The target is a Myb/SANT-like domain-containing protein from Sesamum.

Target sequence: MANVVPGYRGNGEFQFLKMMAEEVEKGYIPGSTFRPESQVYVFRKFRAAFGAIYSDRFLRSRFKHLKKRYQEFSELLNQEGIYWNKKHNVVYGNETILRAKYRARFRNGVYIGEENFDLMCQIFESGVTFE

Starting binder: SAERAAIDALVAQLDAVDESGTADEDDAEAMEDFLDAVGKYLSPATATRIARAVLRDVERRPDTPFHRRIARRLRRLLRELRRR

Modelled complex:
Amino acid sequence: MANVVPGYRGNGEFQFLKMMAEEVEKGYIPGSTFRPESQVYVFRKFRAAFGAIYSDRFLRSRFKHLKKRYQEFSELLNQEGIYWNKKHNVVYGNETILRAKYRARFRNGVYIGEENFDLMCQIFESGVTFE
Amino acid sequence: SAERAAIDALVAQLDAVDESGTADEDDAEAMEDFLDAVGKYLSPATATRIARAVLRDVERRPDTPFHRRIARRLRRLLRELRRR
Repeated sequence: MANVVPGYRGNGEFQFLKMMAEEVEKGYIPGSTFRPESQVYVFRKFRAAFGAIYSDRFLRSRFKHLKKRYQEFSELLNQEGIYWNKKHNVVYGNETILRAKYRARFRNGVYIGEENFDLMCQIFESGVTFE
Repeated sequence: SAERAAIDALVAQLDAVDESGTADEDDAEAMEDFLDAVGKYLSPATATRIARAVLRDVERRPDTPFHRRIARRLRRLLRELRRR
């Protein structure tokens, strides 16, 4: 029902990813721990935009799950016979692989890819972790 | 609206945990922190509508320890809100 999320601006996931990608771009060294001041800044900036209701623990949990999704999608795209139509954000190809490895993203007759994958790559290819 | 945003955030977290295939203590505590904040920062009427909507969503999901814990927390929030 509705890929229409009222107010794309209300989708915290995109904005959280964007804020993290901006901090990575500012000078995070690949392969190192995400700096404490950058983590504090991202959390403060997110709460300023979306409200004090978002605890540090909630945001760390979201980060953990976003990283898992990135890893799963990256591994899926490395499989032979798996293709991603970026324009429509649909993953297709070898049905046996998709059923075994990507069933959780099957919605309305199609496998849904990661709409924010470019941002995820910017953040997670550097090996960033929150402490 | 704050109500819609809170429901969306809670449902998105439930979806993320379900899609990962595993839930840990941090996932449950993150949800409970958010529900604590709903009760603290929002009016009783708004918090009640949020809790009811999310509880309906949780009750349609598979019967897992994670979903049972979150449902219990939501029911407790609703009881607390009735006393206010």

Every structure and every change in binding described here is a prediction, not a measurement.

Would a variant carrying S20Q and A37W bind less well than the starting design? Yes, it is predicted to bind far less well. The binder's S20, in helix 1, rests against target K68, and its A37, in helix 2, against target I53. With both enlarged, no reliable binding pose emerges. Tryptophan may be too bulky beside I53, though either mutation could be responsible. The starting design remains the incumbent, the best so far.

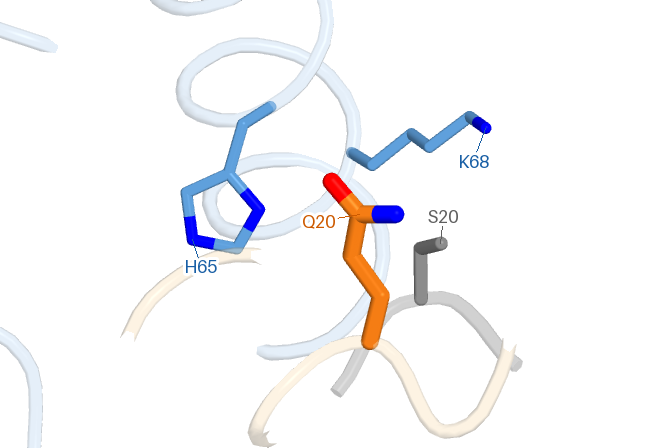
S20Q near target H65 and K68, with the old side chain gray, the new one orange and target residues blue. Here and below, any dashes link polar atoms that lie close in one sampled model; the text counts only contacts that most of the models share.

How does predicted affinity respond to Q13R with E29M? It falls steeply. In the incumbent, Q13 lies against target F58 and hydrogen-bonds to S61, while binder E29 forms a salt bridge with target R57. The variant cannot be placed with confidence. Both mutations make the binder more positive, which plausibly suits this arginine- and lysine-rich surface poorly.

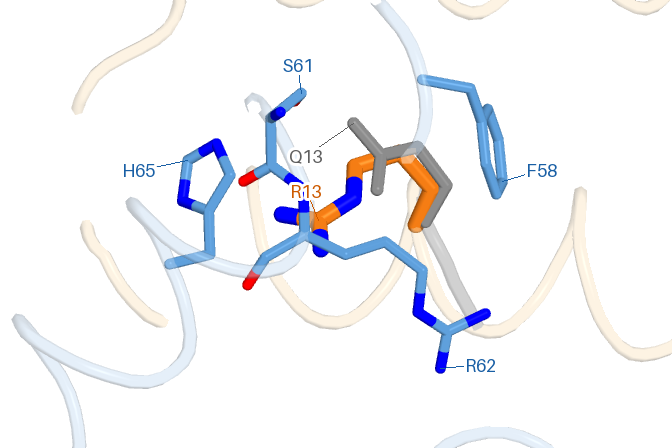
Q13R, laid onto the incumbent's pose, with target F58, S61, R62 and H65.

What is the call on A16K with D33G: keep, cut or indifferent? Cut; predicted binding is much worse. Binder A16 touches target H65, and binder D33 hydrogen-bonds to target S55 and pairs with R57. The variant's pose is too uncertain to supply new contacts. Lysine adds positive charge, while glycine removes an acid and may weaken helix 2, so both are suspects.

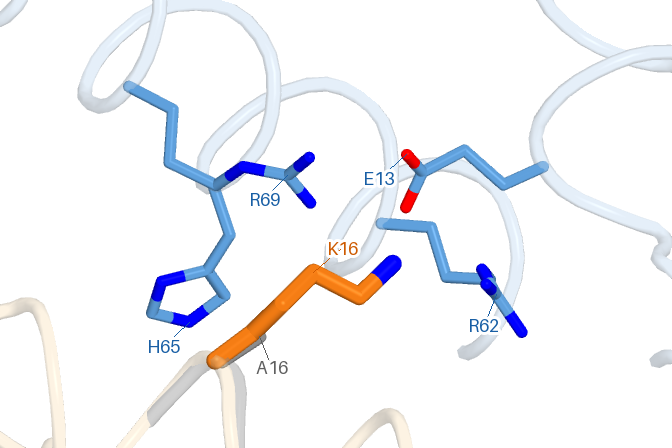
A16K, overlaid on the incumbent's pose, with target E13, R62, H65 and R69.

Would the binder lose grip with D27W? Yes, its modelled grip loosens greatly. D27, in helix 2, hydrogen-bonds to target S61 and H65 and forms a salt bridge with K64. Tryptophan merely leans on H65. Binder D24 also loses its bridge to K64, and binder D33 lets go of target S55. A large ring seems a poor replacement for this polar network.

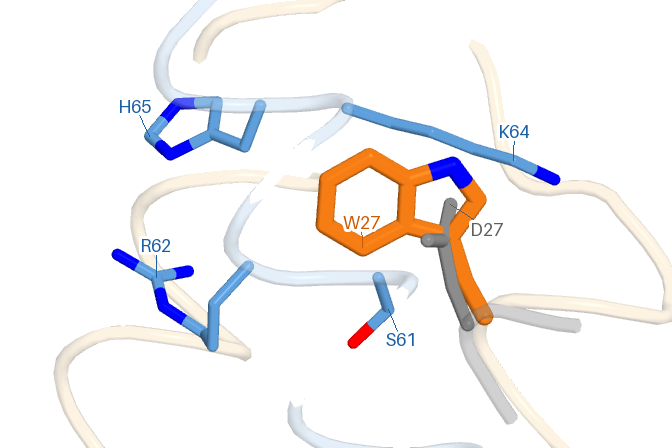
D27W beside target S61, R62, K64 and H65.

Would E29L with A37G bind less well than the incumbent? No, the variant is predicted to bind better, and it becomes the incumbent. Leucine gives up the salt bridge to target R57 but still lies against that residue, perhaps favoring the arginine's hydrocarbon stem. Glycine only grazes target I53, where alanine made firmer contact, and binder D33 stops packing against target S55. These losses do not explain the gain, and neither mutation can claim it alone.

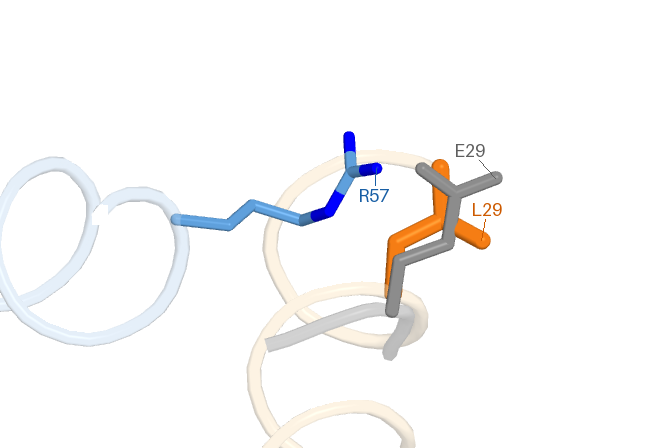
E29L next to target R57.

What happens to predicted affinity with A9M? It holds steady, so the incumbent stays. Alanine at this helix 1 position touches target Y54, whereas the long, flexible methionine also reaches G12, F46, F58 and R62. Elsewhere, some packing is gained, but losses include binder E19's salt bridge to target R9 and binder D27's hydrogen bond to target S61. The changes may simply cancel.

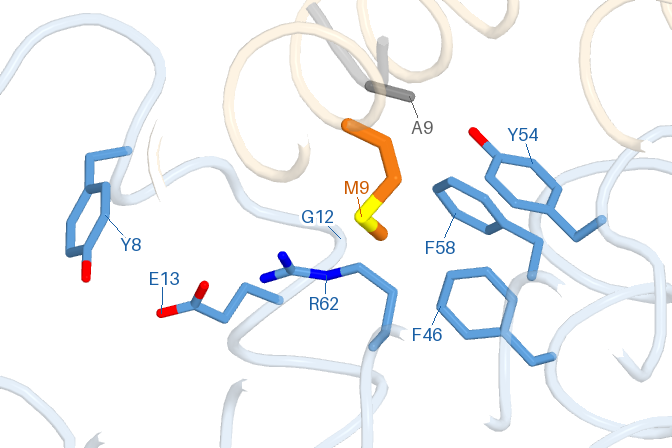
A9M among target residues including G12, F46, Y54, F58 and R62.

Is A12R with F34L one to keep, cut or shrug at? Cut; computed binding worsens sharply. Binder A12 only brushes target Y8, R9 and R62, but arginine lies against target V5 and P6 and hydrogen-bonds to the V5 backbone, with the binder docked differently. Leucine retains phenylalanine's target partners, I53, Y54 and F58. That casts suspicion on the arginine, although this step does not isolate it.

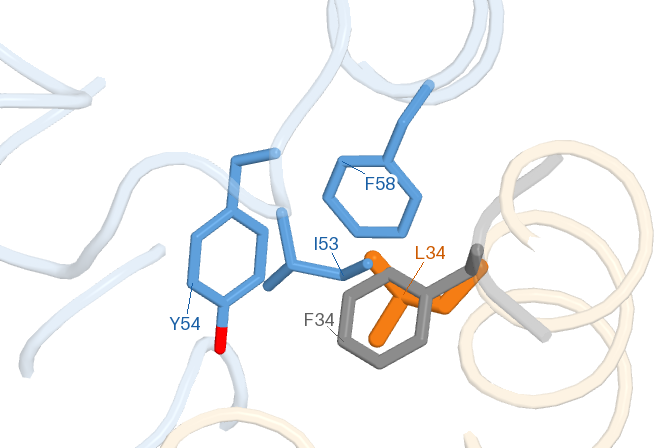
F34L with target I53, Y54 and F58.

If V17T and F34E were made together, would the binder's hold slip? Yes, it is expected to slip badly. V17, in helix 1, has little contact with target H65, while binder F34 sits on the hydrophobic patch of target I53, Y54 and F58. No dependable pose remains. The cost of burying a charged glutamate there is a likely cause, though threonine may contribute.

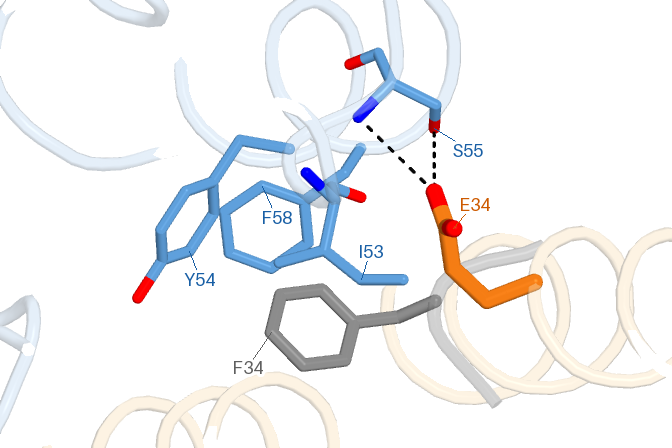
F34E with target I53, Y54, S55 and F58.

Would D33Q bind less well than the incumbent? Yes, the prediction is weaker binding. Glutamine stays against target R57 and hydrogen-bonds to S55, but being neutral, it cannot keep aspartate's salt bridge. Binder D26 picks up a bridge to R57, while binder E19 loses its bridge to target R9 and binder V38 leaves target I53. The charge at position 33 appears worth having.

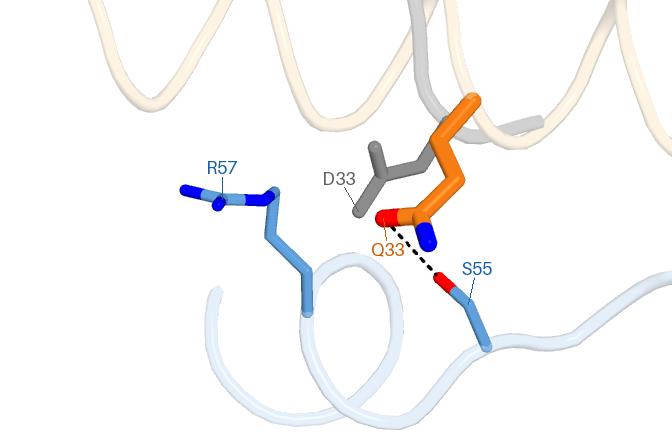
D33Q beside target S55 and R57.

Where does Q13Y take predicted affinity? A long way down. In the incumbent, glutamine touches target F58 and hydrogen-bonds to S61 and R62. Tyrosine presses against all three, plus target H65, and keeps the S61 bond but loses the one to R62. Broader contact apparently cannot replace the fit of a slim amide that both donates and accepts hydrogen bonds.

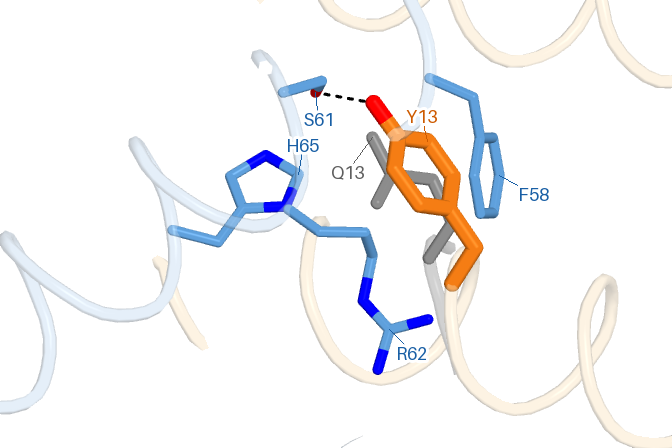
Q13Y with target F58, S61, R62 and H65.

Keep, cut or indifferent for Y41Q with R73A? Indifferent; predicted binding is flat, and neither is carried forward. Like tyrosine, glutamine at this helix 2 position rests on target A52 and I53, and it adds a hydrogen bond to the I53 backbone, while binder V38 loses its contact there. Position 73, in helix 4, has no consistent target partner in either form. The aromatic ring at 41 looks dispensable.

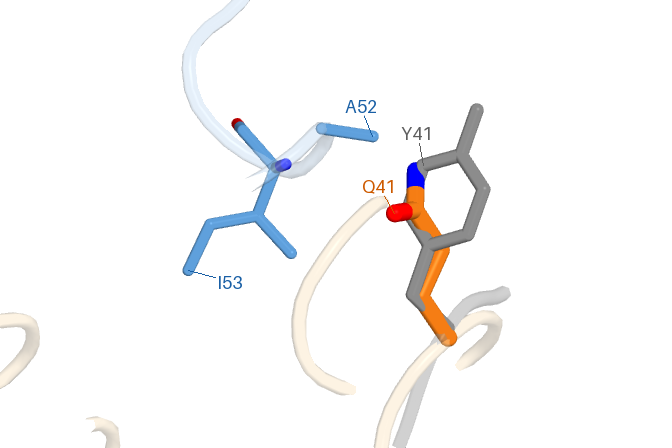
Y41Q next to target A52 and I53.

Would D27E cost the binder any grip? No, its modelled grip stays about the same, and the incumbent stands. Glutamate preserves the hydrogen bonds to target S61 and H65 and the salt bridge to K64, and adds packing on H65, although binder E19 and D24 each lose a bridge. Set beside the tryptophan result, this suggests that an acidic group matters more here than its exact reach.

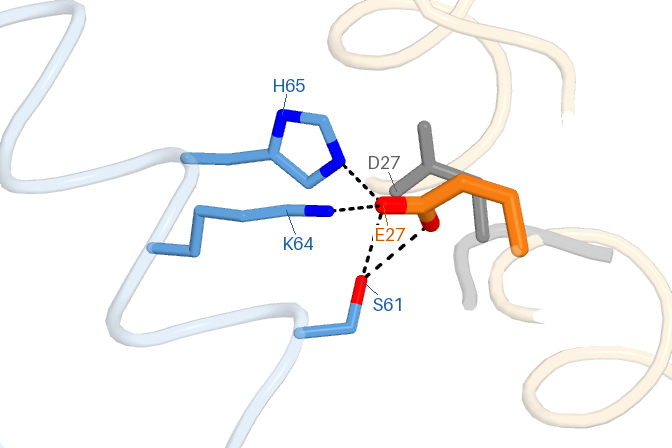
D27E with target S61, K64 and H65.

Would the F34V variant be a poorer binder than the incumbent? No, it is predicted to bind better, and it takes over. Valine keeps target I53 and F58 but, in this comparison, drops Y54. Meanwhile binder D33 settles against target S55, and binder L42, in a loop, against I53. A smaller hydrophobic side chain may let its neighbors approach more closely.

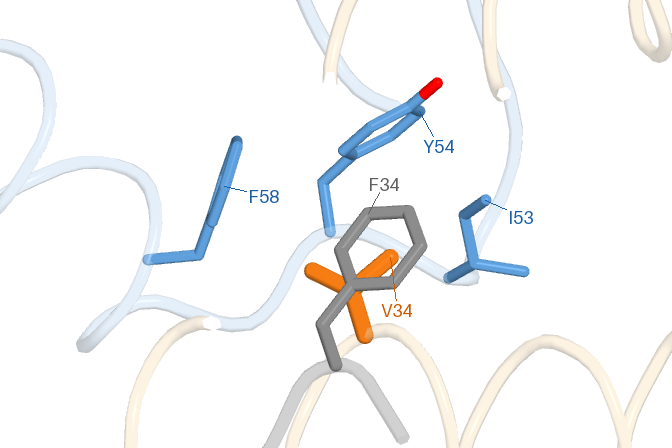
F34V beside target I53, Y54 and F58.

How does A9M change predicted affinity now that V34 is present? Affinity is predicted to rise, making this the new incumbent. Alanine touches target Y54 and has a backbone hydrogen bond to R62; methionine lacks that bond but spans target G12, F46, Y54 and F58. The backbone of binder A6 gains a hydrogen bond to Y54, while binder S20 parts from target K68 and binder E19 from target R9. Since the same mutation is neutral alongside F34, valine may leave methionine more room on their shared patch.

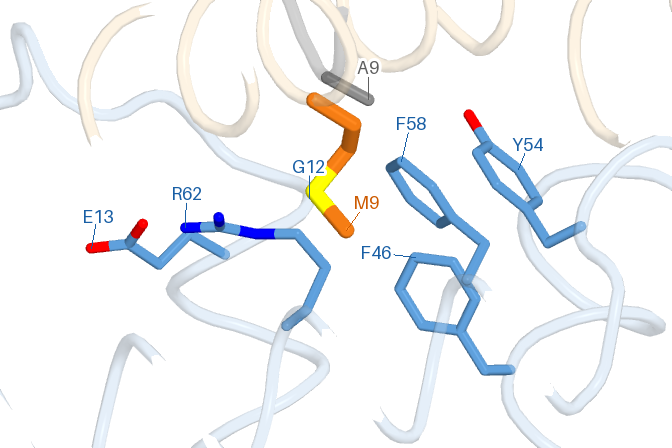
A9M with target G12, E13, F46, Y54, F58 and R62.

Should A5G with M9A be kept or cut, or does it make no difference? Cut; predicted binding deteriorates greatly. Binder A5 sits on target F50, and binder M9 on the aromatic patch. Once both are shortened, the binder shifts: A9 meets target V5, which G5 hardly reaches, and binder Q13 loses its hydrogen bonds to target S61 and R62. Lost hydrophobic anchoring and a more flexible helix 1 could both contribute.

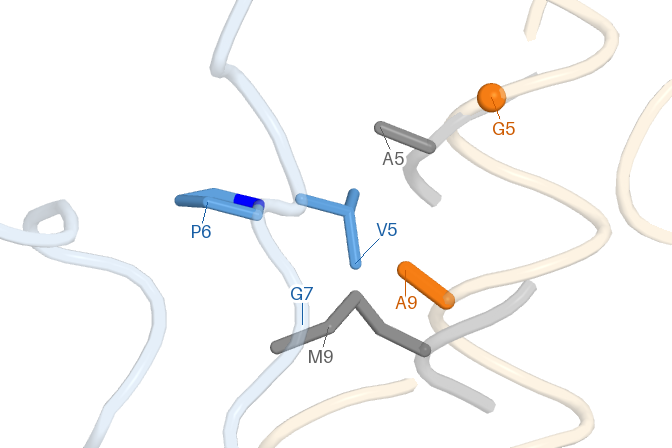
M9A and A5G, with the old binder laid onto the new pose, near target V5, P6 and G7.

Would D8E with A30S loosen the binder's grip? No, the computed grip is about the same, and the incumbent is retained. Either acid at position 8, in helix 1, only skims target G10 and N11. Serine at 30, in helix 2, fits against target R57 and F58 as alanine does, probably because it is nearly as small.

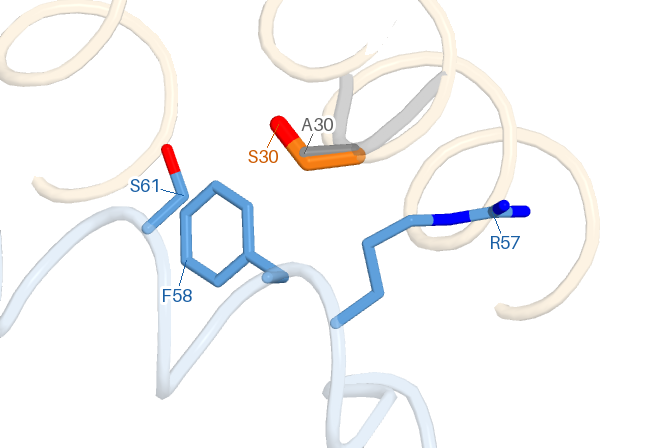
A30S beside target R57, F58 and S61.

The best design overall carries A9M, E29L, F34V and A37G. It is predicted to bind far better than the start, with a confidently modelled interface.

Final binder: SAERAAIDMLVAQLDAVDESGTADEDDALAMEDVLDGVGKYLSPATATRIARAVLRDVERRPDTPFHRRIARRLRRLLRELRRR

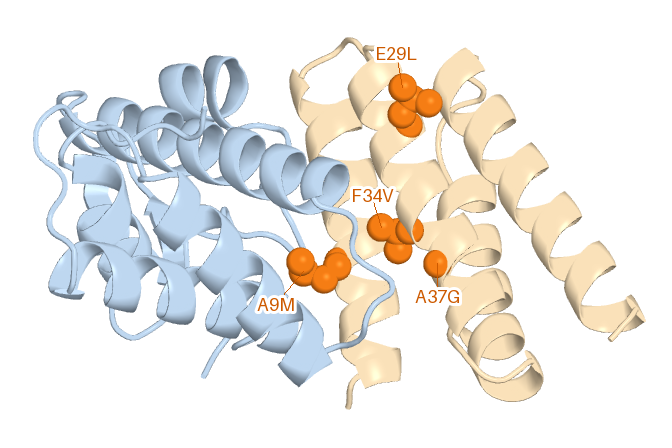
The final complex, with the target pale blue, the binder pale orange and side chains that differ from the start as orange spheres.

The predictions favor a binder that covers the target's hydrophobic patch of F46, I53, Y54 and F58 with well-matched nonpolar side chains: a long methionine at 9 together with a compact valine at 34. Around the patch, they favor glutamine at 13 for target S61 and R62, either acid at 27 facing target H65, and aspartate at 33 for target S55 and R57. Leucine at 29 and glycine at 37 are supported as a pair. Position 30 accepts alanine or serine, and 41 tyrosine or glutamine.

They disfavor aromatic rings at binder positions 13 and 27, and losing the charge at 33. With less certainty, because those mutations come in pairs, they also argue against extra positive charge facing this basic surface, an acid at 34, bulk at 37, and trimming positions 5 and 9.